# Replacements in a minibinder against an SseB N-terminal domain protein

The target is an SseB protein N-terminal domain-containing protein from Cyanobacteriota.

Target sequence: MDLTQQIQALIDNAPADGTTPKMVEAIAPVLTTLASQLHHSDYHILQTLDQGWVVTTLSNRAQPEVEKNVVYAFPTLKDAADFQSNWDPQIIAMPVPVTHILFQMLALDTVNSTVFFDTPGNLTAGTEVRREDLQRLVQTQLQHTQSAPRSYPSNLPPDIA

Starting binder: PPLLRPIYPHQFGDDDDDDDDDDEDNHYYRRARYPSVYRYPGGLTPWEQFRLYLLRNHGIKFN

In silico complex, binder last:
């Protein structure tokens, strides 16, 4: 699926409450812009059978009190399988469209980042998208689309004349 | 503005190397091979969580 088709699928699956599909449409430019800078249209995400996303907690050697919660997105099923090393048979890898991963990050409130591995077979390098950066882009996008009608900015310029 | 960042993900497996490097990307490691699983608070569906995110962070209300 190309990015436009991915966004349409997201809209079509949204609750028919009159508002949620419009909000997906409003944030879609953020999702598609970020997705266009990533390397694959789909990634495999490790999930439980009840669709819980697997989160990996990273510790910091220099600051032992610091932790970072990461979701990994794999270009192939084999990459995901190699990562998990079969430690839990109830964990499966499911393909997810890249725009749907970015969309889901907004809801994953304990996750700091998603790391998208760029190259099949190479789990040593990837592209990180931080959740707080995504939230900031969404906030800016929603403020931009919520333009309020107004006359002149205050009375300053017209009243001077 | 692009917000994507290149990252060198941590090596999988044993991360017990004694490395004093101050590079931030080199300081992160997987503490254990057994990850956790995100659970939606209160059993919310992904769409309910998204709507809650919009309400709490952007003041958007739903029918």

All structures and outcomes here are computed, not measured.

## I7Q/D16N/D17S/F62L

The binder's Ile7 lies against target Val115 and Gly126 to Glu128, and Phe62 against target Thr19 and Thr20. Asp16 grazes target Arg61, while Asp17 has no lasting partner. Predicted binding is unchanged. Gln7 loses a backbone hydrogen bond to target Gly126 and Leu62 keeps only Thr20, apparently at little net cost.

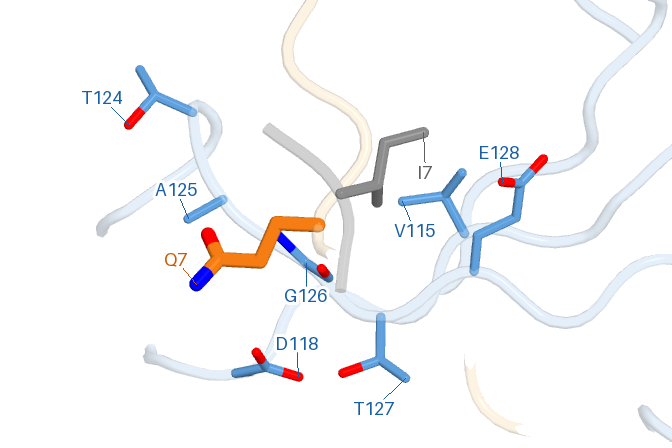
I7Q beside target Val115 and Gly126, with the old side chain gray, the new one orange and target residues blue. These views use one predicted model apiece and draw its polar contacts as dashes; the text counts only contacts that most of the models share.

## Y28N/R30V

Binder Tyr28 touches target Leu58, Asn60 and Lys68; Arg30 touches target Thr56, Leu58 and Phe83. The design scores level with the running best. The pose shifts and binder Tyr29 inherits Tyr28's partners, which may compensate.

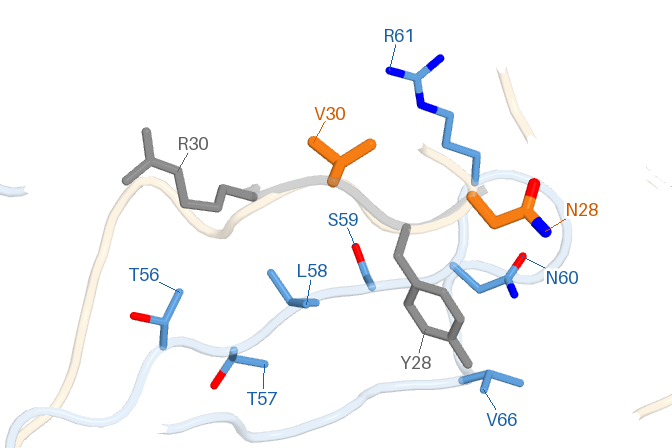
Y28N/R30V along target Thr56 to Arg61.

## L4I/P9A

Binder Leu4 rests on target Gln37 and Thr127, and Pro9 on target Phe117, Thr124 and Ala125. Predicted affinity holds steady. Ile4 adds target Val129. Ala9, which unlike proline has an amide hydrogen, forms a backbone hydrogen bond with Thr124 but loses Phe117, perhaps an even trade.

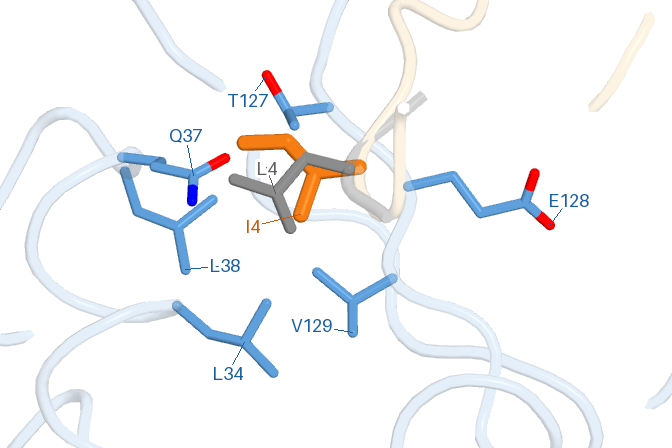
L4I near target Gln37, Thr127 and Val129.

## L3W/Y28Q

Binder Leu3 meets target Asp133 and Leu137, and Tyr28 meets target Leu58, Asn60 and Lys68. Predicted binding stays about the same. Trp3 also reaches target Leu34, while Gln28 exchanges its packing for a backbone hydrogen bond with target Arg61.

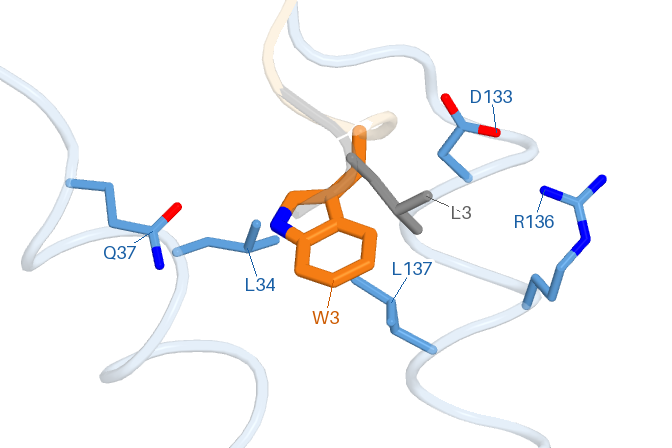
L3W near target Leu34, Asp133 and Leu137.

## R5N

Binder Arg5 forms a salt bridge with target Asp133, close to the like-charged target Arg130. The replacement leaves predicted affinity unchanged. Asn5 retains only the backbone hydrogen bond to target Glu128, so the lost attraction and repulsion may have roughly cancelled.

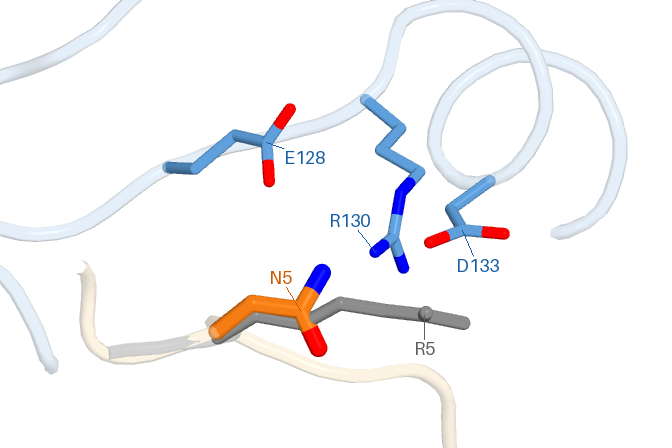
R5N beside target Glu128, Arg130 and Asp133.

## F12L/P35L

Binder Phe12 brushes target Leu123, and Pro35 sits against target Val54 and Trp87. The design scores alongside the running best. Leu12 reaches target Phe117 and Leu35 adds target Thr56, but lost packing at binder Tyr28 and Tyr29 may offset this.

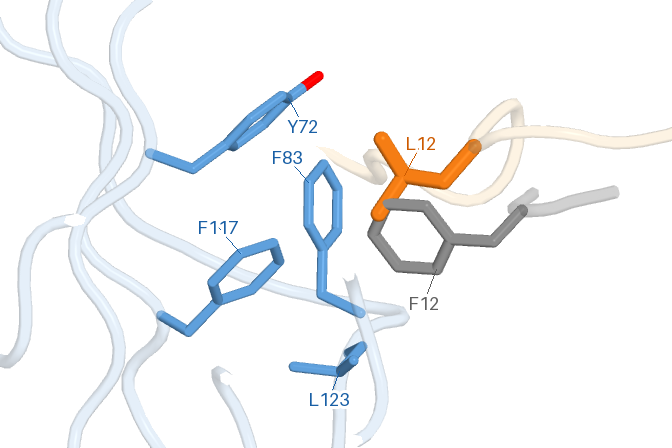
F12L near target Phe117 and Leu123.

## D15E/P46I

Binder Asp15 makes a backbone hydrogen bond to target Arg61; Pro46 skims target Gln104 and Ala107. Predicted binding hardly moves. Ile46 settles against target Phe103 and Gln104, while Glu15 loses the hydrogen bond.

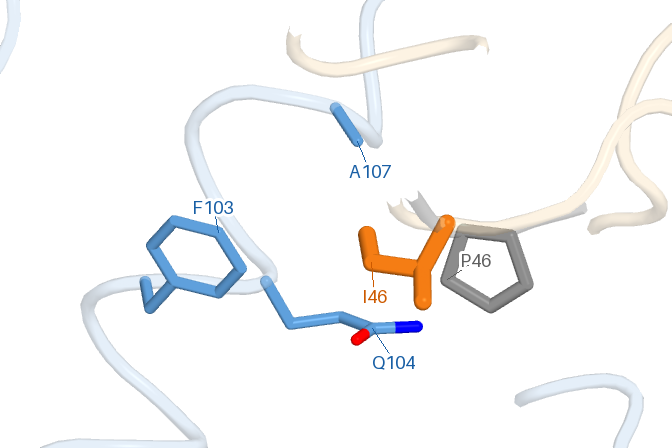
P46I beside target Phe103, Gln104 and Ala107.

## I7V/P9I

In the binder's first strand, Ile7 touches target Val115 and Gly126 to Glu128, and Pro9 touches target Phe117, Thr124 and Ala125. Predicted affinity rises sharply, and this becomes the running best.

Val7 keeps most of its predecessor's contacts. Ile9 reaches a hydrophobic cluster of target Leu58, Tyr72, Val115 and Phe117 and pairs with the Thr124 backbone, while binder Gln11 gains hydrogen bonds to target Tyr72 and Leu123. Ala9 made the same backbone bond in a design with no gain, so filling the cluster is the likelier cause, although Val7 may contribute.

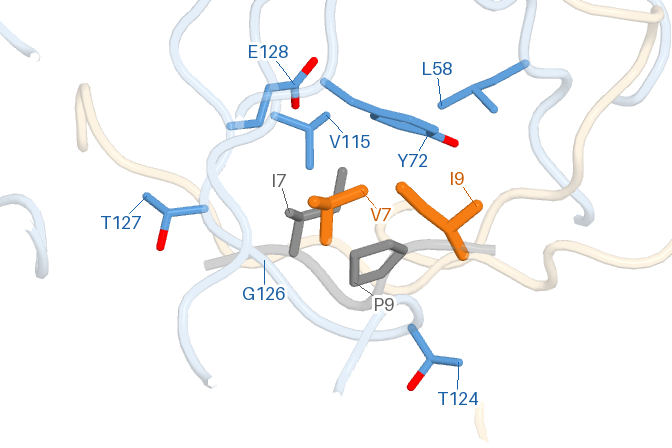
I7V/P9I near target Leu58, Tyr72, Val115 and Thr124.

## P6K/R30Y/R33K/V37I

Binder Pro6 grazes target Gly126, Arg30 now only brushes target Thr57 and Leu58, and Arg33 has no stable partner. Val37 touches target Thr48 and Gly52. The design is predicted to bind more tightly, and all four replacements carry forward.

Lys6 forms a salt bridge with target Asp118. Tyr30 lies along target Leu58 to Asn60 and hydrogen-bonds to target Lys68. Lys33 pairs with the Thr57 backbone, and Ile37 adds target Val54. Any of these could help.

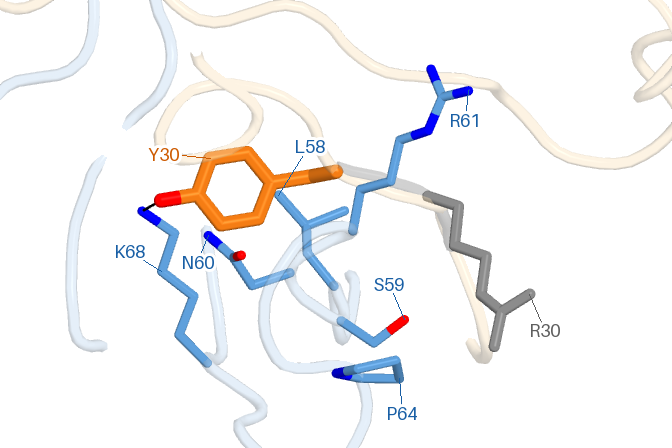
R30Y beside target Leu58, Ser59, Asn60 and Lys68.

## S36M/I37F

In the binder's third strand, Ser36 pairs with the backbone of target Val55, and Ile37 contacts target Thr48, Gly52 and Val54. Predicted binding is weaker, so both stay as they were. Met36 adds packing with target Val55 and Asn69; Phe37 reaches target Ile91 but leaves Thr48 and Gly52. The ring may fit less well than a branched side chain, though neither replacement is tested alone.

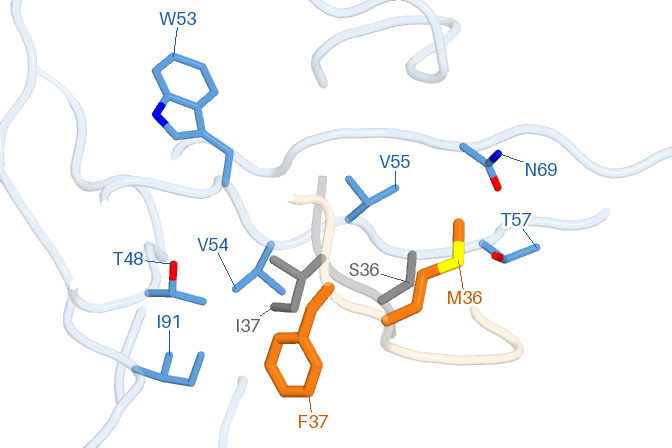
S36M/I37F near target Thr48, Val54, Val55 and Ile91.

## I9E

Binder Ile9 sits among target Leu58, Tyr72, Val115 and Phe117. With glutamate there, the design scores far below the running best. Glu9 keeps its backbone bond to target Thr124 but leaves the cluster, probably because burying a charge among nonpolar groups is costly.

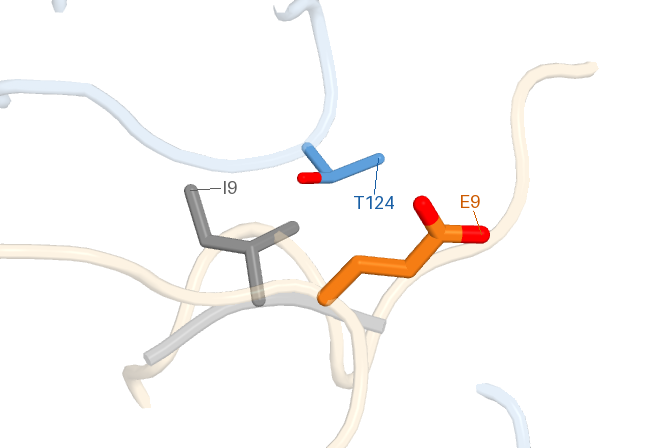
I9E beside target Thr124, with the old binder overlaid on the new pose.

## I9Y

Tyrosine replaces the same binder isoleucine in the target's hydrophobic cluster. Predicted affinity falls steeply, and Ile9 stays. Tyr9 touches target Phe117 and hydrogen-bonds to target Tyr72, but misses Leu58 and Val115, and binder Gln11 loses its hold on Tyr72. The site seems to need a compact aliphatic shape.

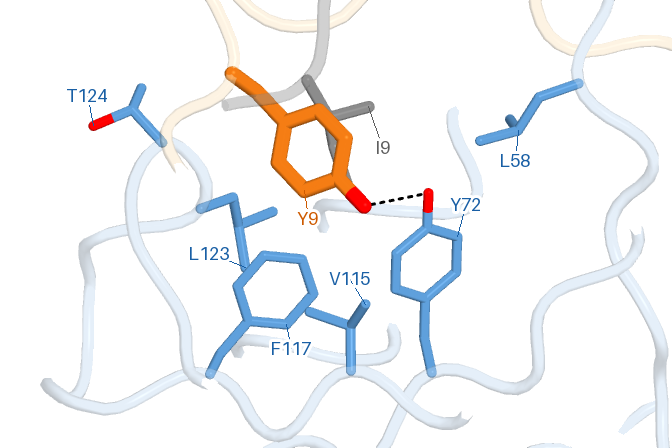
I9Y among target Leu58, Tyr72, Val115 and Phe117.

## A32W/Q49V

Binder Ala32 lightly contacts target Thr56 to Leu58 and Tyr72, while Gln49, in the helix, touches target Ala107. The design is predicted to bind much more weakly and is dropped. Val49 keeps Ala107, but Trp32 finds no lasting contact, and binder Gln11 loses packing with target Tyr72 and Leu123. Tryptophan may be too bulky here, although valine's low helix propensity could also matter.

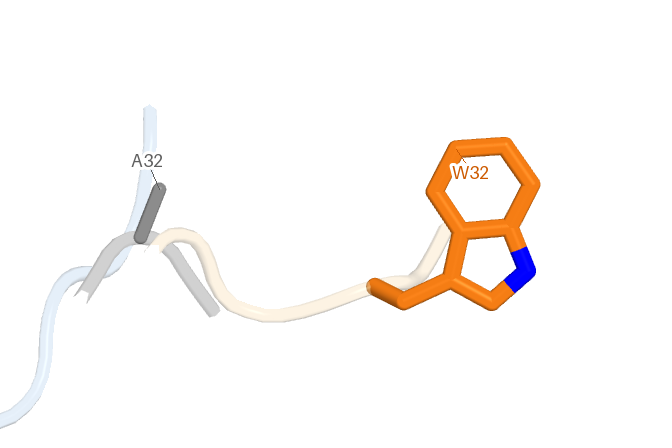
A32W, with the old binder overlaid on the new pose and no target residue close enough to draw.

## Q49L

Binder Gln49, against target Ala107, is now replaced alone. Predicted binding is essentially unchanged, and Leu49 keeps that contact. Glutamine is evidently not required, which points tentatively to Trp32 in the previous design, though leucine suits a helix better than valine does.

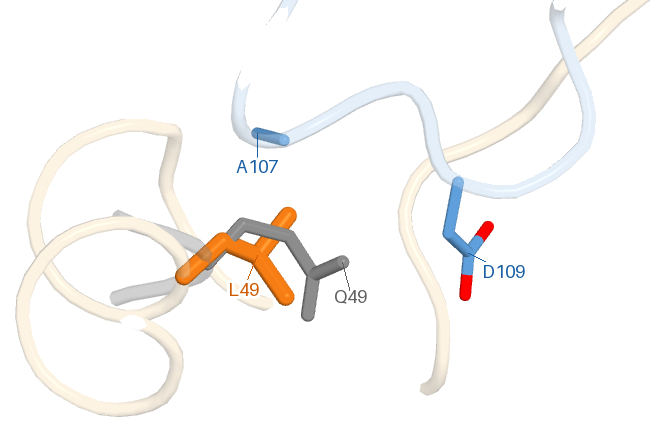
Q49L near target Ala107 and Asp109.

## Y38M/Y40T

Binder Tyr38 hydrogen-bonds to target Ala107 and Asp109 and touches target Leu108, Thr110 and Val111. Tyr40 hydrogen-bonds to target Gln104. The design scores about even with the running best. Those bonds vanish, but Met38 contacts target Val55 and Thr110 and keeps its backbone pairing with target Trp53, which may matter more than either ring.

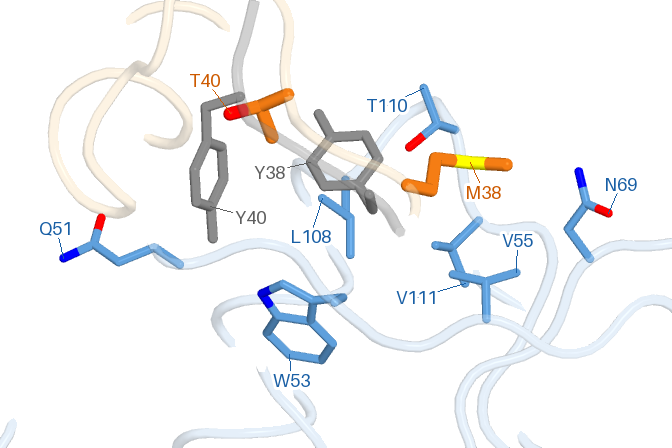
Y38M/Y40T near target Trp53, Val55, Leu108 and Thr110.

## K6L/Y29I

Binder Lys6 has its salt bridge to target Asp118, and Tyr29 lies against target Arg61, pairing with its backbone. Predicted affinity stays level. Ile29 preserves both Arg61 contacts, while Leu6 gives up the salt bridge, suggesting that it contributes little.

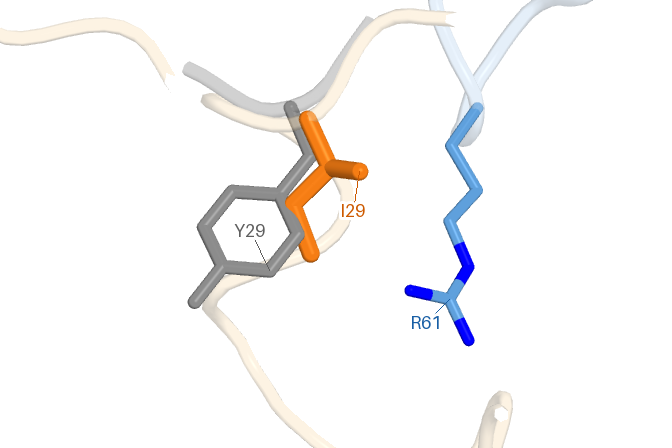
Y29I beside target Arg61.

## Y34R

Binder Tyr34, in a loop, shares a backbone hydrogen bond with target Thr57. The design scores above the running best and takes its place. Arg34 makes no persistent target contact. Nearby, binder Lys33 gains packing with Thr57 and Pro35 with target Phe83, but other contacts disappear, so the contacts do not clearly explain the gain.

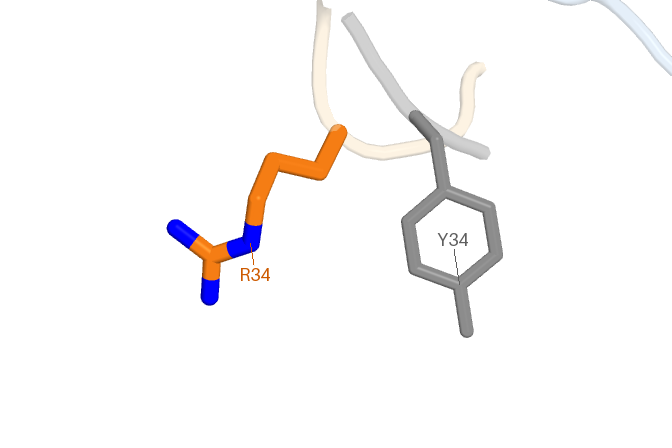
Y34R, with no target residue close enough to draw.

## D21I/H27E

Binder Asp21 has no regular partner; His27 touches target Ala62 and makes a backbone hydrogen bond to target Asn60. Predicted binding is no different, and the running best stands. Glu27 keeps the bond and Ile21 merely grazes target Arg61, so these side chains appear peripheral.

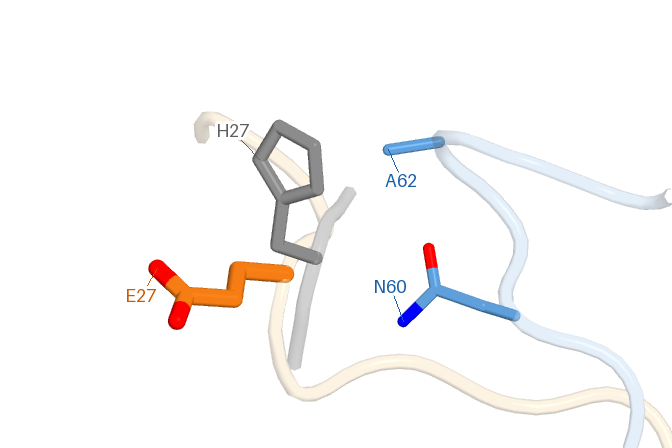
H27E near target Asn60 and Ala62.

## The final design

The overall best carries P6K/I7V/P9I/R30Y/R33K/Y34R/V37I. It is predicted to bind much more tightly than the starting binder, with a confidently modelled interface.

Final binder: PPLLRKVYIHQFGDDDDDDDDDDEDNHYYYRAKRPSIYRYPGGLTPWEQFRLYLLRNHGIKFN

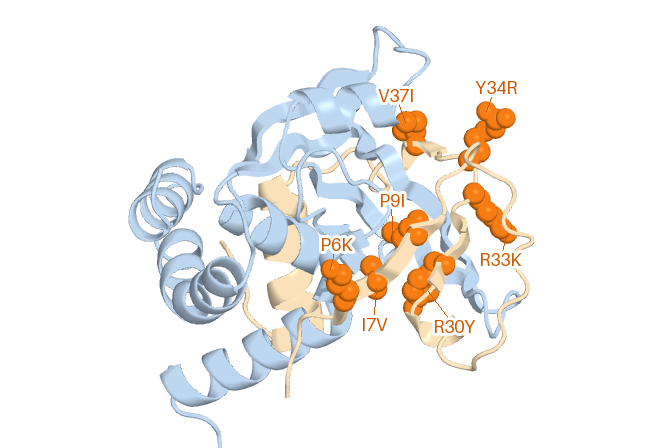
The final complex, with the target pale blue, the binder pale orange and side chains that differ from the start as orange spheres.

## What this target wants

The predictions favor a binder that pairs its backbone with two stretches of the target: binder positions 5 to 9 with Thr124 to Glu128, and positions 29 to 38 with Trp53 to Arg61. The clearest side-chain preference is at binder position 9, for a branched hydrophobic residue that fills the space among target Leu58, Tyr72, Val115 and Phe117. Binder Val7, Tyr30 and Ile37 arrive in groups with stronger predicted binding, and arginine is favored over tyrosine at 34.

In the binder's helix, Trp47, Phe50 and Leu54 cover a largely nonpolar target surface including Met23, Val24, Ile27 and Phe103, and Arg51 forms a salt bridge with target Asp17. These four are never varied, so their importance is inferred from contacts alone.

The predictions disfavor glutamate or tyrosine at binder position 9, and the pairs A32W/Q49V and S36M/I37F. Binder positions 5, 6, 27, 29, 38 and 40 tolerate the replacements tried, and extra contacts at the edges of the interface do little for predicted affinity.